Client: The target is a MoaD/ThiS family protein, a relative of the small sulfur carriers. Its site combines a short helix, strand residues and loops, including the C-terminal tail.

The target sequence is MRIEVNHEGEVLSVESESPMTISELLNQLEIHSSTVLVVHDDTIVPHTSRIESDISLELIVVSSGG

The starting design, an 86-residue minibinder, is SYEEARREVFEFTRNAFFYYYNNGGSQDIVNALYLEAEELGISDEELLQIMEEARAEIHAEHGEPDPEMMVKYDEFLRAVEELINQ

Co-folded model of the target and the binder:
Amino acid sequence: MRIEVNHEGEVLSVESESPMTISELLNQLEIHSSTVLVVHDDTIVPHTSRIESDISLELIVVSSGG
Amino acid sequence: SYEEARREVFEFTRNAFFYYYNNGGSQDIVNALYLEAEELGISDEELLQIMEEARAEIHAEHGEPDPEMMVKYDEFLRAVEELINQ
């Protein structure tokens, strides 16, 4: 399956033969889960959400302080 | 493990609050936090404790926290409590 991730205006592609969680996806991309929220279909989804088929995701970078 | 789950929920709580604050509130992010905790096996009471710990950390990070931010945090916490009590 193919996962497209829009991070800071860049579209990254990840190929995976098996389902994974968003947490696992972020780890593969070396993106700290503590810095982002994930959007699918205009809805913020938990990092525990499973990806089981082709999908497009957007990452929202969250500042931890001003 | 439980410690890993707790840490993950703590980090998600911080992100969820800053999203909530920056967007003037959001039921979507409140729902997402509750689901994250539930999927990781974190009880409702532990979720509320994690939220109090995150509140304290955010307060400490700013030295002189904006009072409006802390009021907004308390609204965020109440929104989660309402979800728990449904």

How do they meet?

Consultant: All the structures and binding effects we discuss are inferred by computation rather than observed. On binder helix 1, F12, N15 and Y19 gather around target L37, while F18 lies by the tail. On helix 2, I29 and A32 cover target I44, and E36, E39 and L40 meet the target's P46 to T48 loop.

Client: Could you tell me whether F18M tends to improve or spoil binding?

Consultant: It seems to do neither in the predictions. Binder F18 rests against target S64, whereas methionine only grazes V62. The ring's contact with the tail apparently counts for little, and the starting sequence remains the working design.

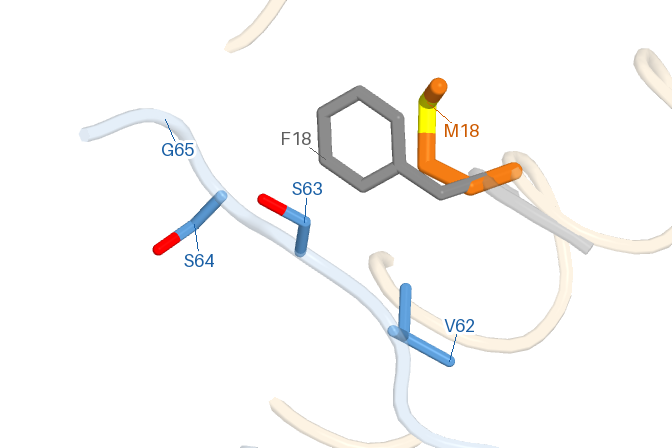
F18M beside target V62, S63, S64 and G65, with the old side chain gray, the new one orange and target residues blue. The close-ups each come from a single predicted structure, whose polar contacts are dashed; the discussion ignores those that don't recur across predictions.

Client: Were the binder to carry E36N, how would it fare?

Consultant: Likely worse than the working design. Binder E36 lies against target P46 and H47 and hydrogen-bonds to the backbone of H47 and T48, as well as to the T48 side chain. Asparagine gets no reliable placement. Being shorter and neutral, it may be unable to reproduce those bonds.

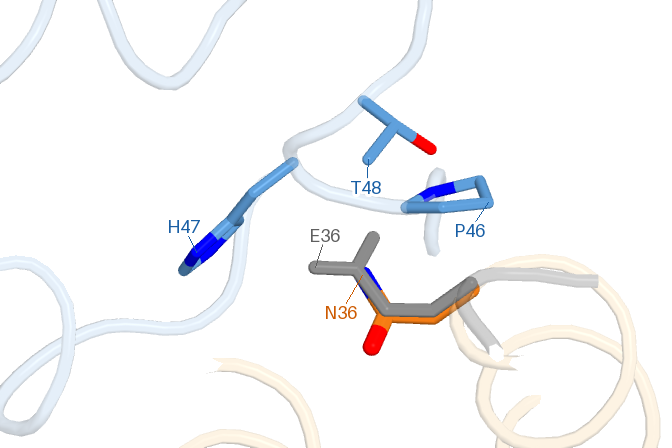
E36N with target P46, H47 and T48.

Client: Does Y19M weaken or strengthen the association?

Consultant: It is predicted to weaken it. Binder Y19 covers a hydrophobic patch formed by target L37, I44 and I60. Where methionine would sit is uncertain, but a thin, flexible chain plausibly covers that patch less well than a broad ring.

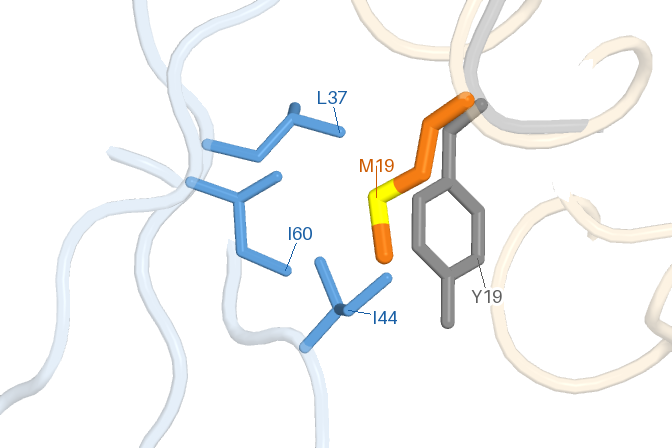
Y19M laid onto the earlier design's pose, with target L37, I44 and I60.

Client: Does I29F tend to improve or spoil binding?

Consultant: It tends to spoil predicted binding. Binder I29 fits against target L37 and I44, and the phenylalanine design has no dependable pose. I suspect the ring is too large for the space between helix 2 and those residues.

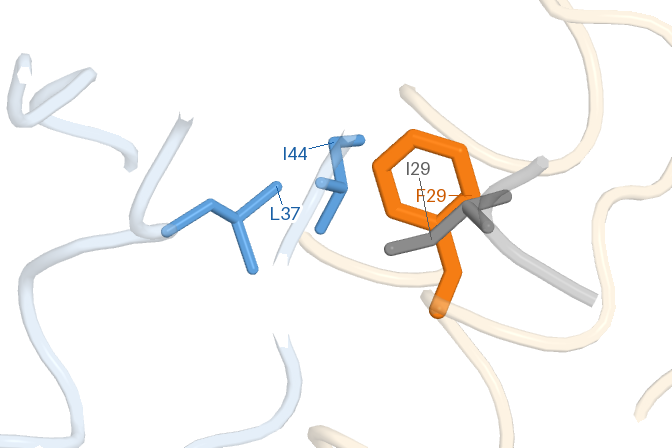
I29F with target L37 and I44.

Client: How would a design carrying F12W fare?

Consultant: Likely worse. Binder F12 sits among target L37, P46 and H47, bridging the strand and the loop. Tryptophan's double ring may not fit that niche, although its position is too uncertain to identify a clash.

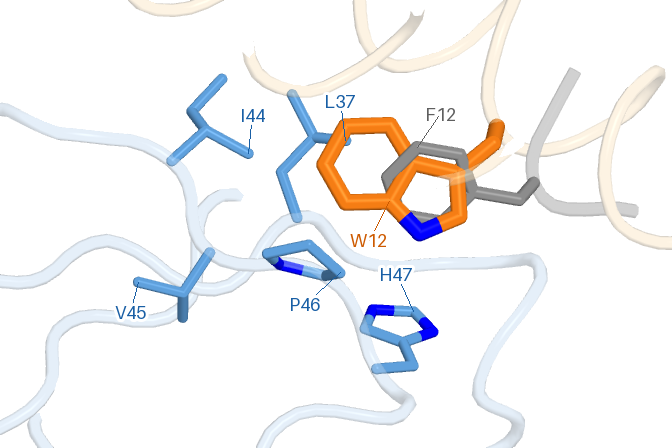
F12W with target L37, I44, V45, P46 and H47.

Client: Does F12Y weaken or strengthen the association?

Consultant: It strengthens it in the modelling, so F12Y enters the working design. Tyrosine keeps the contacts with target L37, P46 and H47. Elsewhere, binder D28 gains a contact with target T43 and a hydrogen bond to the I44 backbone, while binder E36 loses its bond to the target T48 side chain. The added hydroxyl may shift how the binder sits, since the ring's own contacts don't explain the gain.

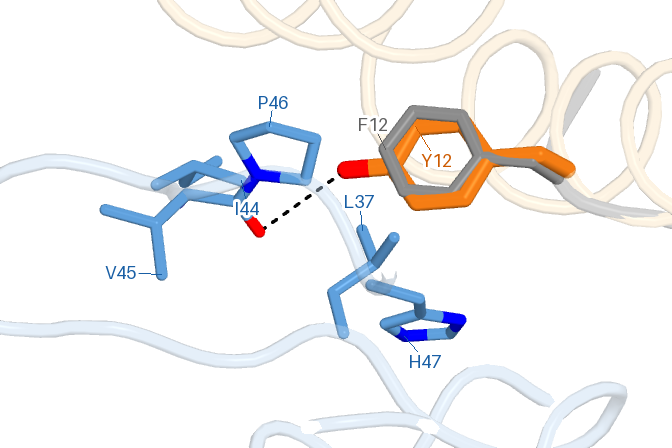
F12Y with target L37, I44, V45, P46 and H47.

Client: I'd like to know whether E39L improves or spoils binding.

Consultant: It is expected to spoil it. Binder E39, on helix 2, touches target T48, and leucine cannot be placed with confidence. A branched, greasy side chain may be a poor match for this polar edge of the site.

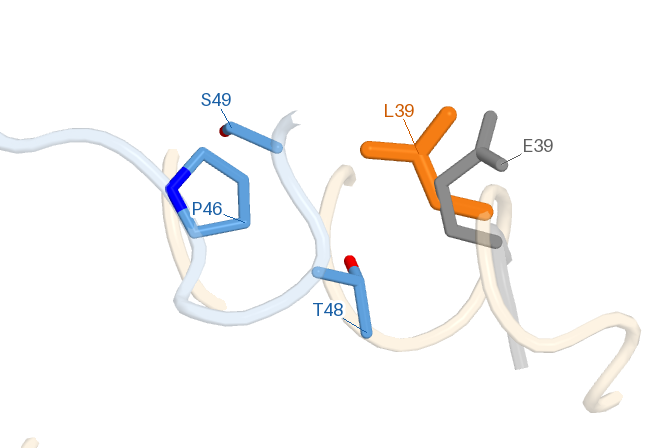
E39L with target P46, T48 and S49.

Client: With L77R, how would the binder compare with the working design?

Consultant: Likely on par, so the mutation is not kept. Position 77 is on binder helix 4, where neither leucine nor arginine makes lasting contact with the target. That probably explains why such a big change in chemistry matters so little.

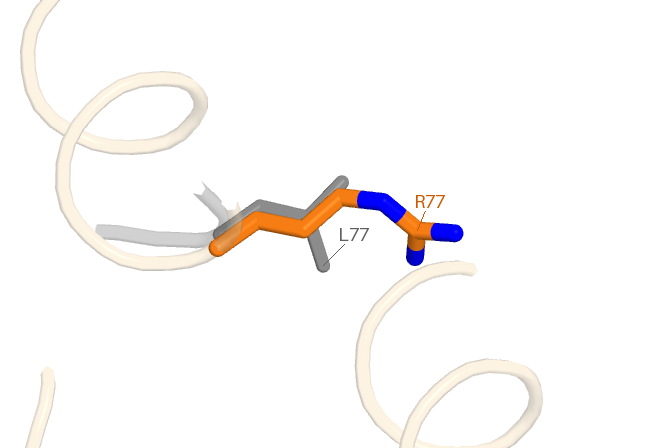
L77R, with no target residue near enough to be drawn.

Client: Does E36K weaken or strengthen the association?

Consultant: It greatly weakens the predicted association. Binder E36 still hydrogen-bonds to the backbone of target H47 and T48, whereas lysine has no well-defined placement. A carboxylate can accept bonds from backbone NH groups and lysine's positive amine cannot, which may cost the binder its hold on this loop.

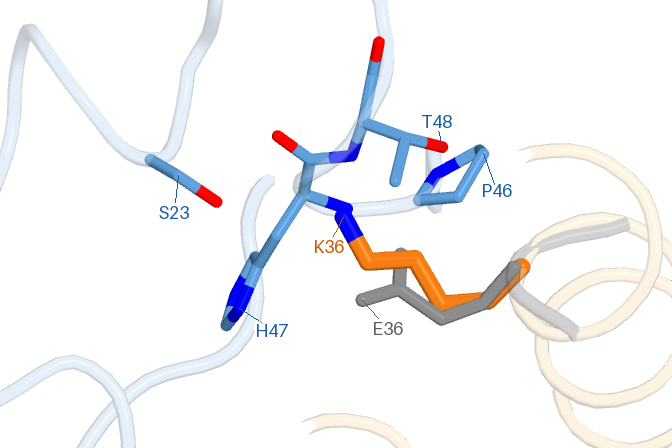
E36K laid onto the earlier design's pose, with target S23, P46, H47 and T48.

Client: Would D28T tend to improve binding or spoil it?

Consultant: It is predicted to spoil it badly. Binder D28, on helix 2, contacts target T43 and I44 and hydrogen-bonds to the I44 backbone. The threonine design's geometry is unresolved, but a neutral, branched side chain probably cannot make the same bond.

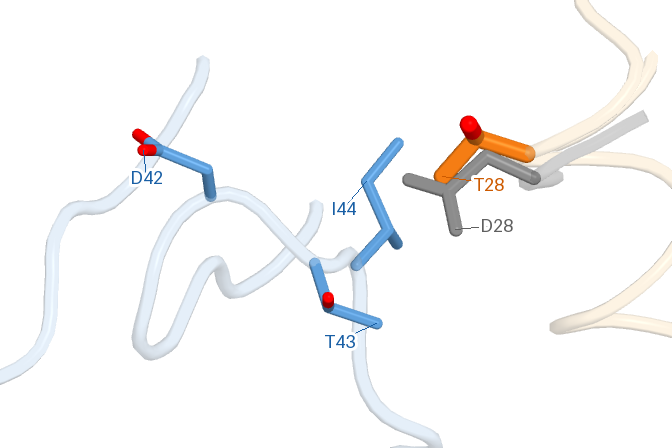
D28T with target D42, T43 and I44.

Client: Were the binder to carry Y19R, how would it do?

Consultant: Likely far worse. The ring over target L37, I44 and I60 is gone, and no trustworthy arrangement emerges for arginine. As with methionine, coverage probably suffers, and burying a charge against those hydrocarbon side chains would add a further cost.

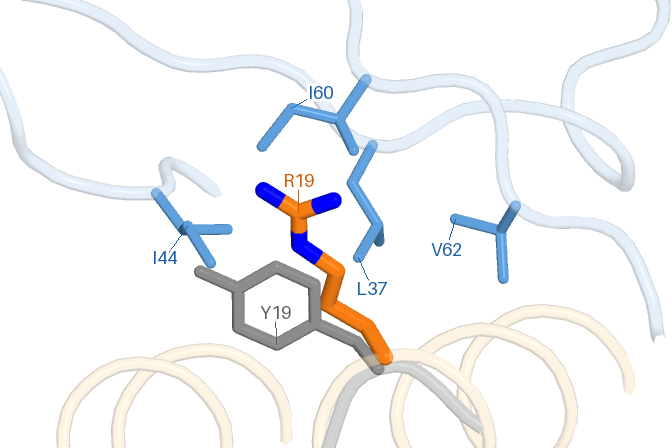
Y19R laid onto the earlier design's pose, with target L37, I44, I60 and V62.

Client: Does N15W make the association weaker or stronger?

Consultant: Much weaker, by prediction. Binder N15 hydrogen-bonds to the backbone of target S34 and nestles against L37 and V62. Tryptophan's contacts cannot be assigned reliably, but it is probably too bulky for this central position.

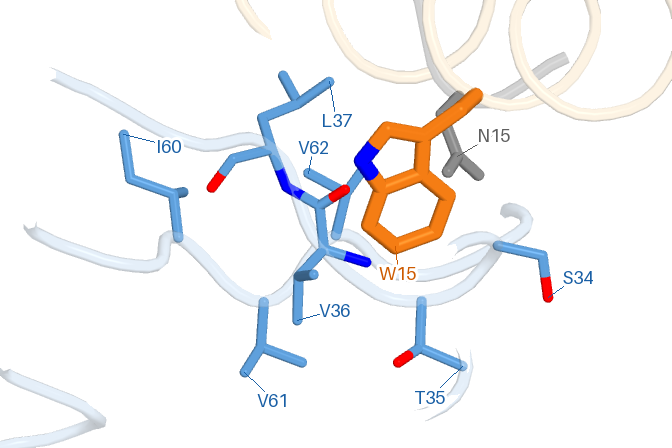
N15W with target S34 to L37 and I60 to V62.

Client: Could you tell me whether N15L improves or spoils binding?

Consultant: It improves predicted binding greatly and joins F12Y in the working design. Leucine gives up the hydrogen bond to target S34 but lies against S34, T35 and V36 while retaining L37 and V62. It is close to asparagine in size, so I infer that a snug nonpolar fit is worth more here than that bond.

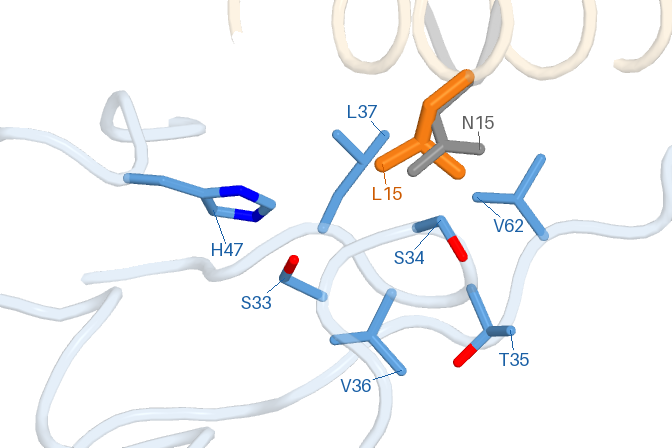
N15L with target S33 to L37, H47 and V62.

Client: How would the binder fare with E36G?

Consultant: Likely far worse than the working design. Glycine has no side chain to lie against target P46 and H47 or reach the backbone of H47 and T48, and the resulting pose is uncertain. Together with asparagine and lysine, it suggests that this loop calls for both glutamate's reach and its carboxylate.

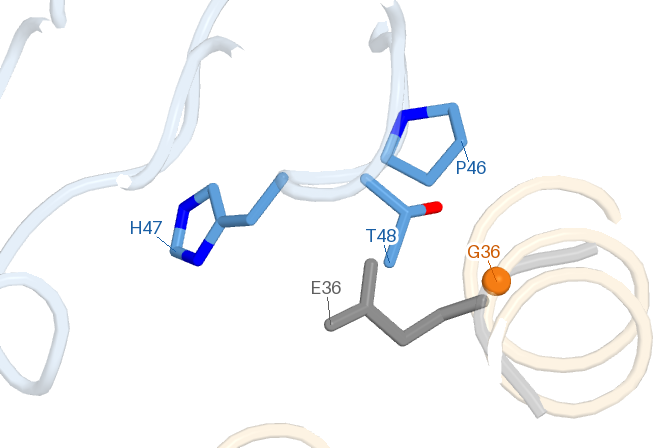
E36G laid onto the earlier design's pose, with target P46, H47 and T48.

Client: Does I29V weaken or strengthen the association?

Consultant: It strengthens the computed association, and the working design takes it on. Valine touches target L37 and I44 just as isoleucine does, so the contacts alone give no explanation. Given the phenylalanine result, a smaller side chain may let helix 2 settle more comfortably.

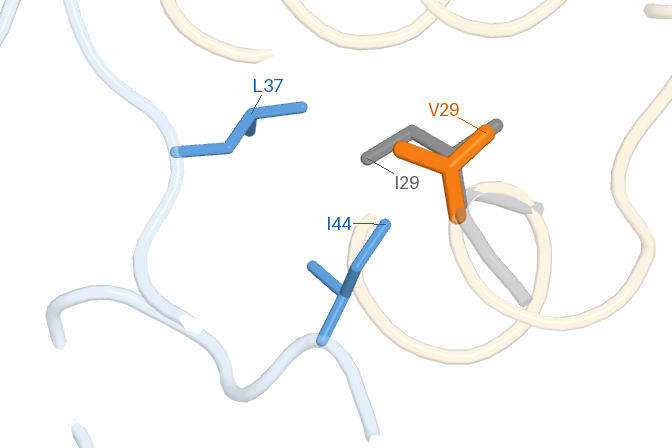
I29V with target L37 and I44.

Client: Does F18Y tend to help or harm binding?

Consultant: It is predicted to do neither, so F18 stays. Tyrosine keeps the contact with target S64 and also reaches G65. As with methionine, changing how this position meets the tail makes little difference, perhaps because the tail is flexible.

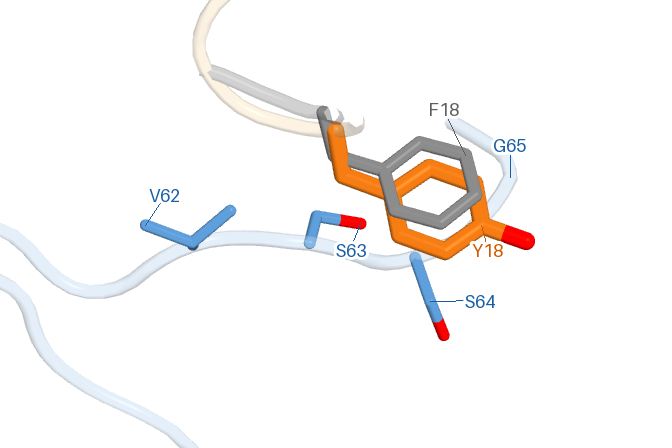
F18Y with target V62, S63, S64 and G65.

Client: Were the binder to carry E39G, how would it compare?

Consultant: Likely better, so the mutation is kept. Binder E39 leans on target T48, while glycine only brushes it, so added contact is not the explanation. Since leucine does worse here, removing the side chain may ease crowding by the loop or let the end of helix 2 adjust.

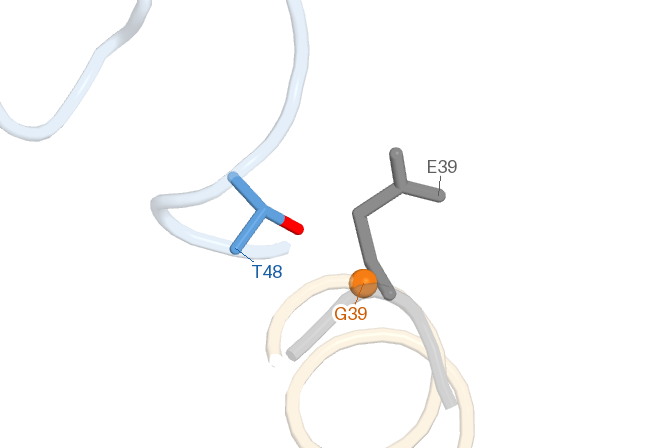
E39G with target T48.

Client: Which design comes out best overall?

Consultant: F12Y+N15L+I29V+E39G, which is predicted to bind far better than the start and has a confidently modelled interface.

Its sequence is SYEEARREVFEYTRLAFFYYYNNGGSQDVVNALYLEAEGLGISDEELLQIMEEARAEIHAEHGEPDPEMMVKYDEFLRAVEELINQ

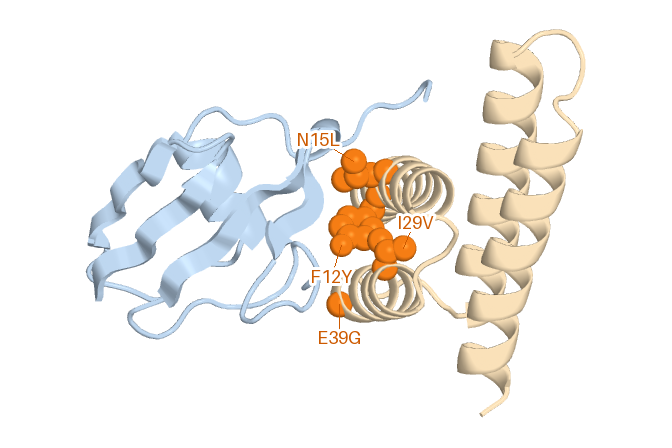
The whole final complex, with the target pale blue, the binder pale orange and the side chains that differ from the start as orange spheres.

Client: What does this target want from a binder?

Consultant: The predictions favor a carefully sized hydrophobic cover over target L37, I44, I60 and V62. On the binder, that means tyrosine at 12, leucine at 15, tyrosine at 19 and a small valine at 29. They also favor two acidic side chains that bond to the target's backbone: binder D28 to target I44, and binder E36 to target H47 and T48. Binder A32, L35 and L40 add contacts, though no mutation tests them.

At the edge, glycine is favored at binder position 39, while 18 and the distant 77 tolerate the replacements tried. The predictions argue against oversized rings (tryptophan at 12 or 15, phenylalanine at 29), methionine or arginine at 19, leucine at 39, and giving up the carboxylate at 28 or 36.